# A nanobody against the helix and strand of a HicB-like antitoxin

A tyrosine stood out at this site, set in a helix among small and hydrophobic neighbors, beside a strand bearing an isoleucine and a glutamate. The target was a bacterial HicB-like antitoxin, possibly just one domain of it.

Target sequence: MKKGLNKLSYTVVFAAAEEGGYTATVPALPGCISEGDTFEQAKKNIAEAIGLYLEVTKPKDRASGLADFVIAPVSVSA

Starting nanobody: QVQLQESGGGSVQAGGSLKLSCAASGRPLSLFVVGWFRQAPGQDREFVATITRDGGTDYADSVKGRFTISRDNAKNTGYLQMNSLKPEDTAVYYCAAGVGTGSDREDYYLYWGQGTQVTVSS

In silico complex, binder last:
Amino acid sequence: MKKGLNKLSYTVVFAAAEEGGYTATVPALPGCISEGDTFEQAKKNIAEAIGLYLEVTKPKDRASGLADFVIAPVSVSA
Amino acid sequence: QVQLQESGGGSVQAGGSLKLSCAASGRPLSLFVVGWFRQAPGQDREFVATITRDGGTDYADSVKGRFTISRDNAKNTGYLQMNSLKPEDTAVYYCAAGVGTGSDREDYYLYWGQGTQVTVSS
């Protein structure tokens, strides 16, 4: 793996887990998922998972650059 | 890329034991969390056991006390020891490898073997 030319940033989605803590997913990296008992632990764990993901996958298995996407609330009457 | 191949399946009488192996090639298995899942005919695939990179384990309630997951990083192989087998354990067993923490969810695992059949006769 080449080192050190640029830092990469990935958008991570943290969702509260039913049992407490957070599940972390990375939209640009299909299958890169981790969790932690706290937000800080989940953040640390997903950072480690991203590093390993990049080491073991081929570039074709990843989104090309940041995919255009929007995360937004949508109100509905129920 | 890592390739996973299960072995050790077969037919056994209820109360018997089997030990499944998950041989990895292409990358060291030590880089991954390892999971075992199973799928009985007509059922969704279900979690069996997981082992983290540092050796922490977790099990489905239906197998606790009977099954033991382990790994031997020097042999690049994961294992599932299955004791006190019941007819309900009949399924195709899959090993899987992921980059996150250990989990009972399939979507945490990137790489999967093709499965090995376990049949438990009453």

The structures and outcomes described here were computed from models of the interface, and none was measured. Numbering runs sequentially along each chain, without an antibody scheme. Each design was made from, and compared with, the best so far, called the incumbent. Mutations were always in the nanobody, and the residues they touched belong to the target.

## The helix face and the neighboring strand

The first design put lysine in place of Arg27, tryptophan in place of Leu31 and phenylalanine in place of Val99. Arg27 had hydrogen-bonded to the Glu55 backbone, Leu31 had touched Leu52, and Val99 had nestled among the target's Cys32, Ala49, Leu52 and Tyr53. Predicted binding was reduced. No reliable complex emerged, perhaps because the new rings crowded the helix.

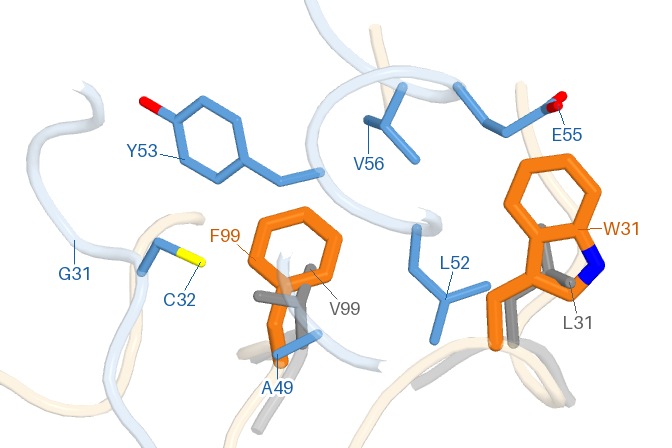
Phe99 and Trp31 near the target's Cys32, Leu52 and Tyr53, with old side chains gray, new ones orange and target residues blue. Only one of the repeated predictions is pictured each time, with dashes for its possible hydrogen bonds; the text counts only contacts that most of the models share.

Next came serine in place of both Thr101, which had touched Asn45 and hydrogen-bonded to the Glu35 backbone, and Leu110, which had rested on the target's Gly31 and Tyr53. This design was less likely to bind, by the model. Its position was uncertain; serine may offer too little nonpolar surface here.

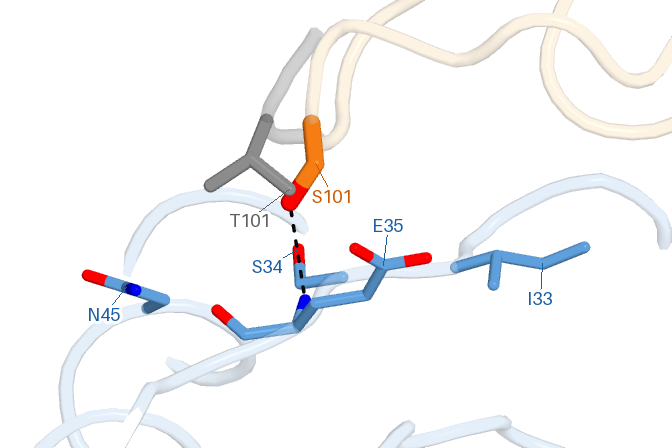
Serine in place of Thr101, near the target's Glu35 and Asn45.

Glutamate in place of Tyr108 was paired with glutamine in place of Tyr111. The former tyrosine had covered Ile33, Ser34 and Glu35, hydrogen-bonding to the last, and the latter had bonded to the Val56 backbone. Predicted affinity was lower. The complex was poorly defined, plausibly because both rings were gone and an acid now sat near Glu35.

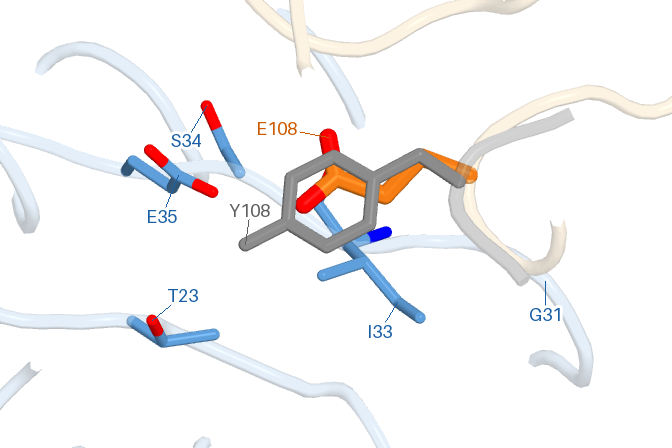
Glutamate in place of Tyr108, near the target's Ile33, Ser34 and Glu35.

The fourth design had histidine in place of Arg27, arginine in place of Asp107 and phenylalanine in place of Tyr111. The old residues had met the Glu55 backbone, Ile33 and the Val56 backbone, respectively. Predicted binding was improved, and this became the incumbent. His27 and Phe111 both lay against Val56, while Arg107 stayed on Ile33. The nanobody's Phe32 gained Leu52, and its Leu110 lost Gly31. Covering the nonpolar valine may have been worth more than the former hydrogen bonds, though no single mutation could be credited.

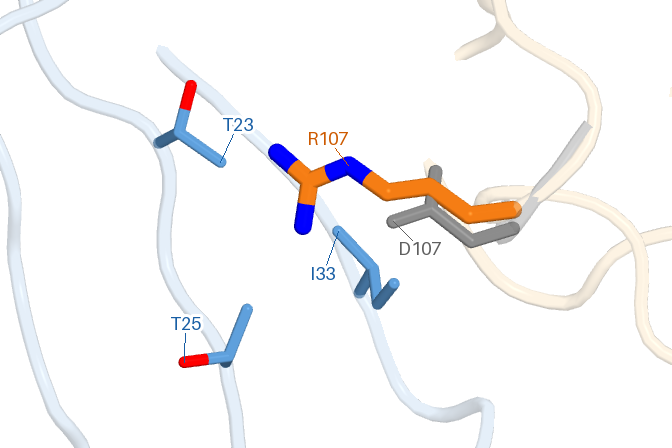
Arginine in place of Asp107, near the target's Thr23, Thr25 and Ile33.

## Along the CDR3 loop

Isoleucine in place of Thr101, lysine in place of Ser103 and glutamine in place of Leu110 altered residues that had touched Asn45, grazed Glu35 and leaned on Tyr53, respectively. Predicted affinity was much lower. The model could not place the nanobody reliably; losing leucine's hydrophobic contact with the tyrosine was one possible cause.

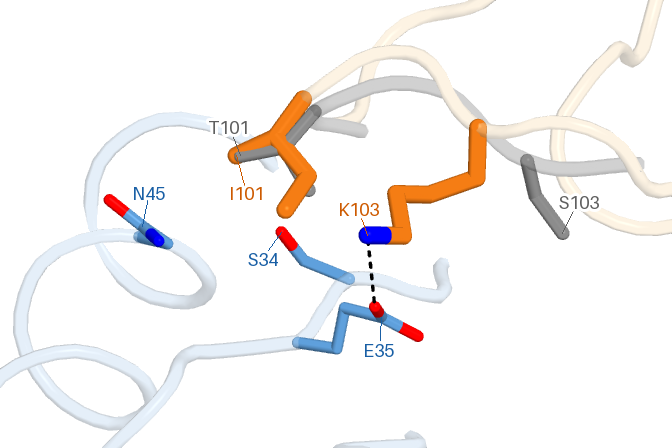
Ile101 and Lys103 near the target's Ser34, Glu35 and Asn45.

The sixth design put tyrosine in place of Leu31, isoleucine in place of Val99 and arginine in place of Tyr108. Leu31 and Val99 had shared Leu52, while Tyr108 now covered Ile33 and Glu35 and hydrogen-bonded to Thr23. The mutations were predicted to impair binding severely. With no trustworthy complex, crowding at the helix could not be separated from losing the ring on the strand.

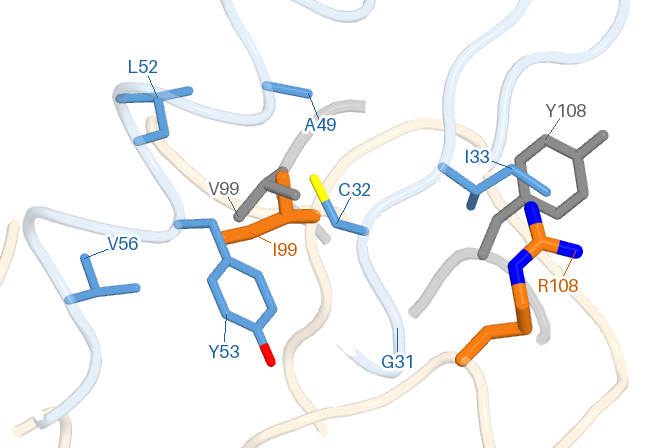
Ile99 and Arg108 near the target's Ile33, Leu52 and Tyr53.

Methionine in place of Val99, arginine in place of Thr101 and tryptophan in place of Tyr108 followed, changing the contacts with the helix face, Asn45 and the strand. The design was far less likely to bind, by the model. Its arrangement was unresolved, and since every side chain had grown, the loop may no longer have fitted.

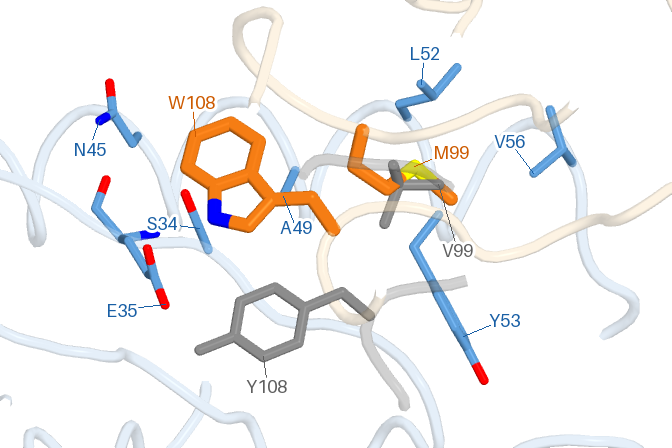
Met99 and Trp108 near the target's Glu35, Leu52 and Tyr53.

Another design combined leucine in place of both Val99 and Gly100 with serine in place of Tyr108. Between the valine on the helix and the tyrosine on the strand, Gly100 had only brushed Ile33, Ser34 and Ala49. Predicted binding was sharply reduced. No dependable structure resulted. Glycine permits close approach and unusual backbone angles, either of which leucine might have prevented.

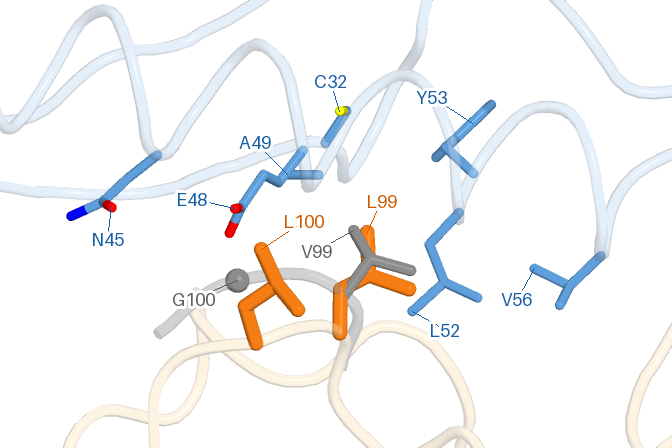
Leu99 and Leu100 near the target's Cys32, Ala49 and Leu52.

The ninth design used arginine in place of His27, leucine in place of Val99 and phenylalanine in place of Tyr108, whose partners had included Val56, Tyr53 and Thr23, respectively. Predicted affinity was lower. The interface was again uncertain. Although the mutations looked modest, leucine is longer than valine and branches farther out, which might matter in a snug hollow.

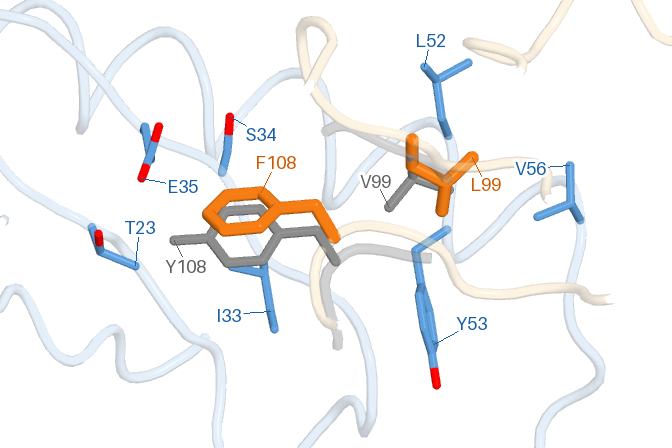
Leu99 and Phe108 near the target's Ile33, Glu35, Leu52 and Tyr53.

## The rims of the site, from Val56 to Glu35

Valine in place of Leu31, on Leu52, came with isoleucine in place of Thr101, on Asn45. Predicted binding was essentially unchanged, and the incumbent stayed. Val31 kept Leu52 and Ile101 touched Glu35, while the nanobody lost hydrogen bonds from Gln1 to Val56 and from Tyr108 to Thr23. Both positions seemed tolerant, so Ile101 alone probably did not explain the fifth design.

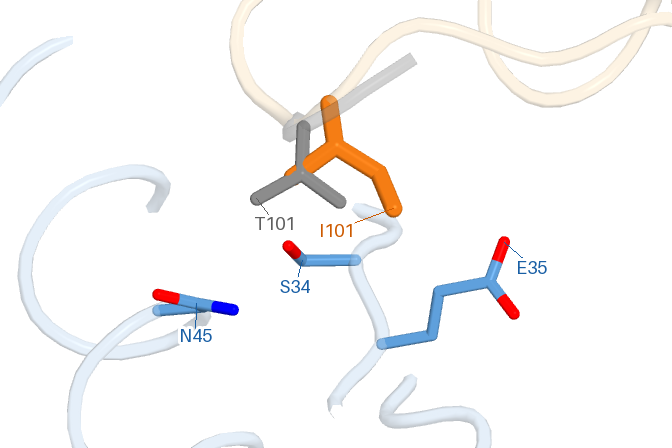
Isoleucine in place of Thr101, near the target's Ser34, Glu35 and Asn45.

The next design put arginine in place of His27 and tyrosine in place of Phe111, both contacts of Val56, plus phenylalanine in place of Leu29, which had no stable partner. This was predicted to impair binding. Arg27 regained the Glu55 backbone and touched Val56, but Tyr111 only skimmed Val56 and Thr57, and Phe29 found nothing lasting. The nanobody's Arg53 reached Leu52, while its Phe32 lost Leu52, Val99 lost Cys32 and Gln1 lost its bond to Val56. Looser hydrophobic packing may have outweighed the restored hydrogen bond.

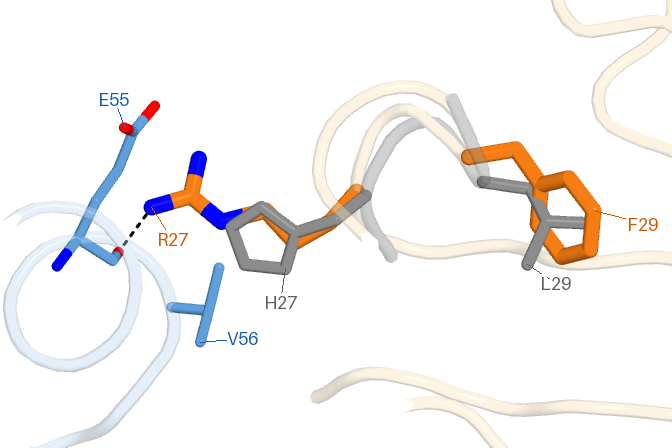
Arg27 and Phe29 with the target's Glu55 and Val56.

Lysine in place of His27, tyrosine in place of Gly100 and arginine in place of Tyr108 changed the Val56 contact and two residues facing the strand. Predicted affinity was far lower. The model settled on no convincing complex, consistent with too much bulk at 100 or the missing ring at 108.

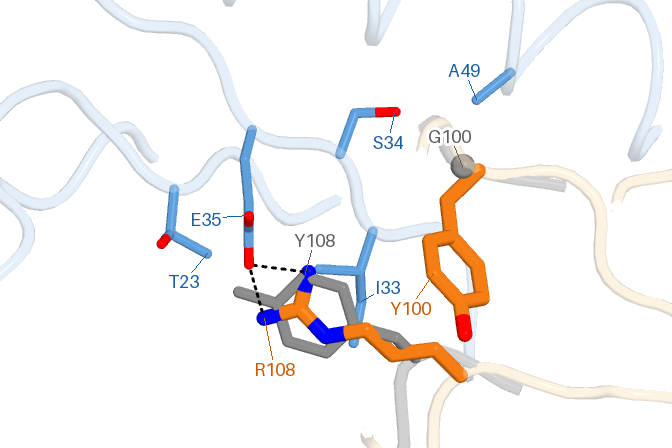
Arg108 and Tyr100 near the target's Ile33, Glu35 and Ala49.

Glutamate in place of Arg105, which had no steady partner, accompanied phenylalanine in place of Tyr108, which had bonded to Thr23 and covered Ile33 and Glu35. The design was more likely to bind, by the model, and became the incumbent. Phe108 spanned Ile33, Ser34 and Glu35, so the hydroxyl appeared dispensable. Glu105 made no lasting contact, though its charge could have contributed. The result also made Leu99 a stronger suspect in the ninth design.

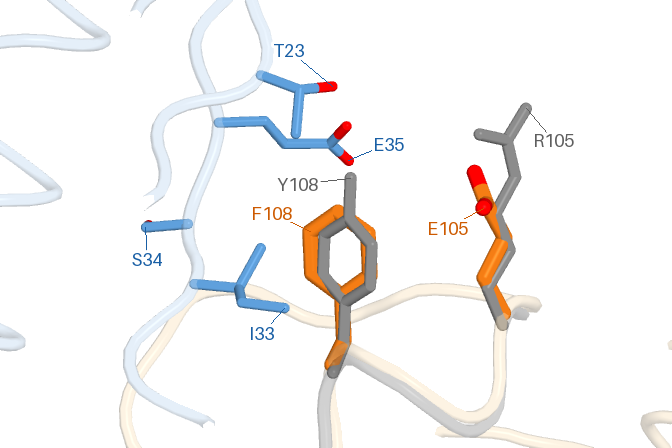
Phe108 and Glu105 with the target's Thr23, Ile33, Ser34 and Glu35.

## Around Leu52 and Ile33

The fourteenth design had methionine in place of Leu31, tyrosine in place of Val99 and tryptophan in place of Gly100. The first two had packed against Leu52, with the glycine just grazing Ala49 and the strand. Predicted binding was greatly reduced. No credible complex formed, probably because adjacent large rings overfilled the space.

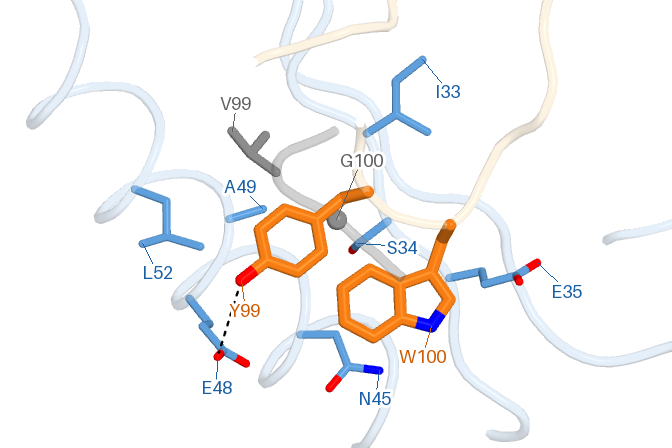
Tyr99 and Trp100 near the target's Ile33, Ala49 and Leu52.

Arginine in place of Gly100, aspartate in place of Gly102 and leucine in place of Phe108 all concerned the strand, which the glycines had brushed and the ring had covered. They were predicted to impair binding greatly. The placement was unreliable; a stiffer loop, repulsion from Glu35 or loss of the flat ring could each have contributed.

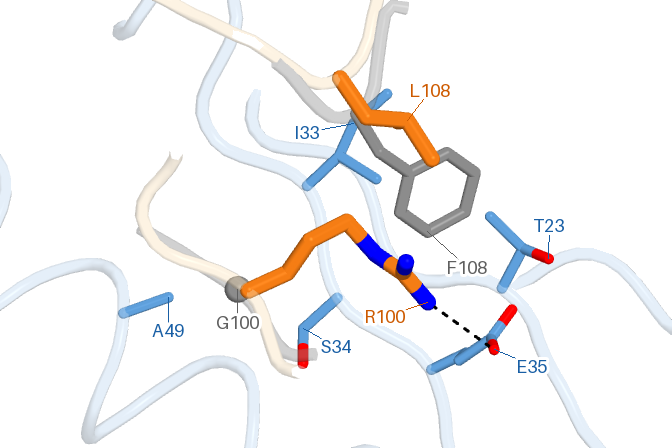
Leu108 and Arg100 near the target's Ile33, Glu35 and Ala49.

In CDR1, phenylalanine in place of Leu31 and asparagine in place of Phe32 changed two contacts with Leu52, the latter also reaching Val56. Predicted affinity was lower. Phe31 had no consistent partner, and Asn32 touched Glu48 and Leu52 but not Val56. A new salt bridge from the nanobody's Arg53 to Glu48 apparently could not make up for the lost hydrophobic cover.

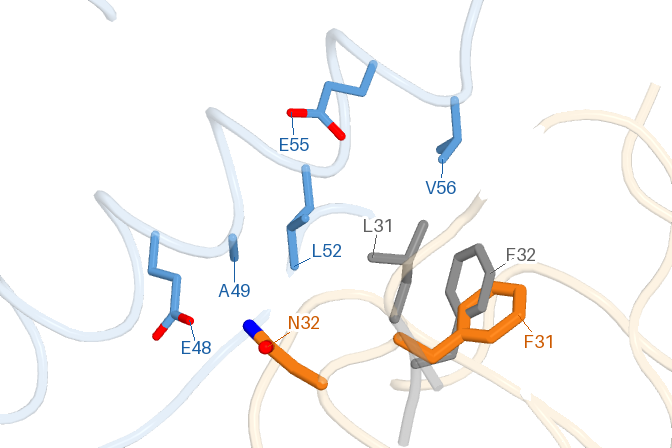
Asn32 and Phe31 near the target's Glu48, Leu52 and Val56.

Valine in place of Leu31 was then combined with tyrosine in place of both Val99 and Arg107, altering contacts with Leu52, the helix hollow and Ile33. The design was much less likely to bind, by the model. Its binding mode was undetermined. Since Val31 had been tolerated earlier, suspicion fell on the tyrosines, especially at 99.

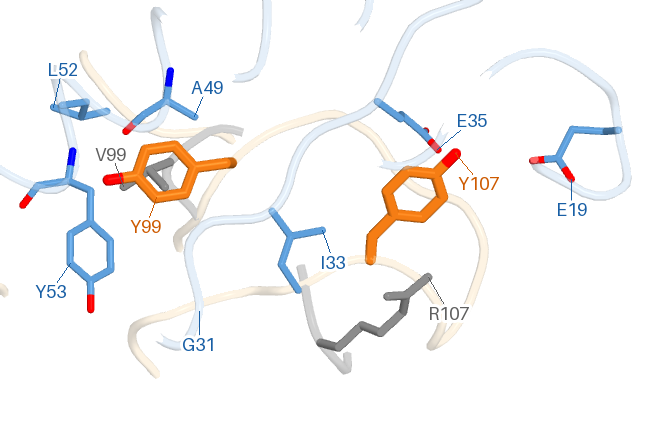
Tyr99 and Tyr107, laid onto the earlier design's pose, near the target's Ile33, Leu52 and Tyr53.

Asparagine in place of Gly100 and threonine in place of Phe108 changed a light and a broad contact with the strand. Predicted binding was strongly reduced. Thr108 retained only Ile33, which Asn100 merely brushed. The nanobody's Leu31 and Phe32 also lost Leu52, and Val99 lost Cys32, suggesting that disturbing the strand side loosened the helix side too.

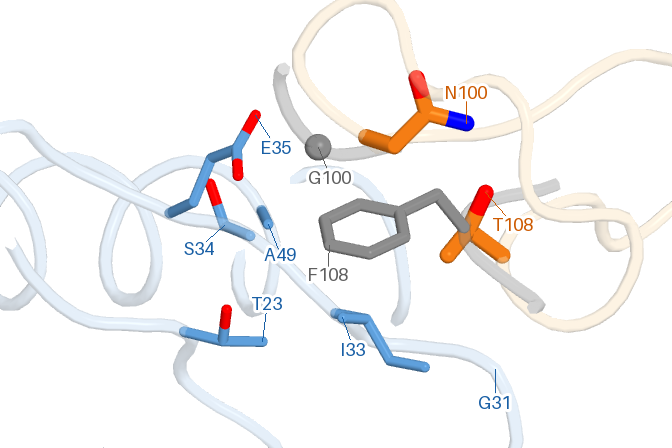
Thr108 and Asn100 near the target's Ile33, Ser34 and Glu35.

Aspartate in place of Leu31 came with alanine in place of Gly102 and asparagine in place of Asp104. The old residues had packed on Leu52, grazed Glu35 and lacked a steady partner, respectively. Predicted affinity was higher, making this the incumbent. Asp31 still touched Leu52, Ala102 still grazed Glu35, and Asn104 remained free, so the contacts did not explain the gain.

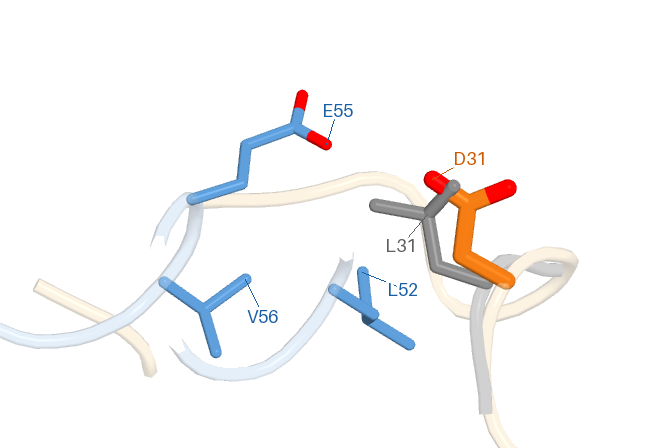
Aspartate in place of Leu31, near the target's Leu52, Glu55 and Val56.

## The whole interface

That design was the best overall, carrying His27, Asp31, Ala102, Asn104, Glu105, Arg107, Phe108 and Phe111. Its predicted binding was greatly improved over the start, although the modelled interface was only moderately confident.

Final nanobody: QVQLQESGGGSVQAGGSLKLSCAASGHPLSDFVVGWFRQAPGQDREFVATITRDGGTDYADSVKGRFTISRDNAKNTGYLQMNSLKPEDTAVYYCAAGVGTASNEERFYLFWGQGTQVTVSS

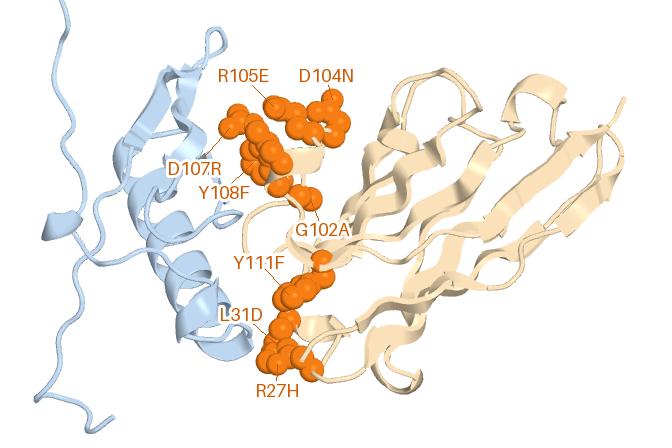
The final complex, with the target pale blue, the nanobody pale orange and side chains that differ from the start as orange spheres.

The predictions favored a compact hydrophobic center, with the nanobody's Val99 against the target's Cys32, Leu52 and Tyr53, glycine at 100, and Leu110 on Tyr53. They favored rings on either side: His27, Phe32 and Phe111 around the target's Val56, and Phe108 across Ile33, Ser34 and Glu35. Arg107 added contact with Ile33, and Thr101 hydrogen-bonded to the strand, although isoleucine was tolerated there. Position 31 accepted leucine, valine or aspartate.

The predictions disfavored larger side chains at 99 or 100, anything but phenylalanine or tyrosine among those tried at 108, and polar replacements at 32 or 110. Because these mutations always came in combinations, each preference remains an inference. Overall, the model favored close nonpolar packing on helix and strand over extra bulk or an individual hydrogen bond.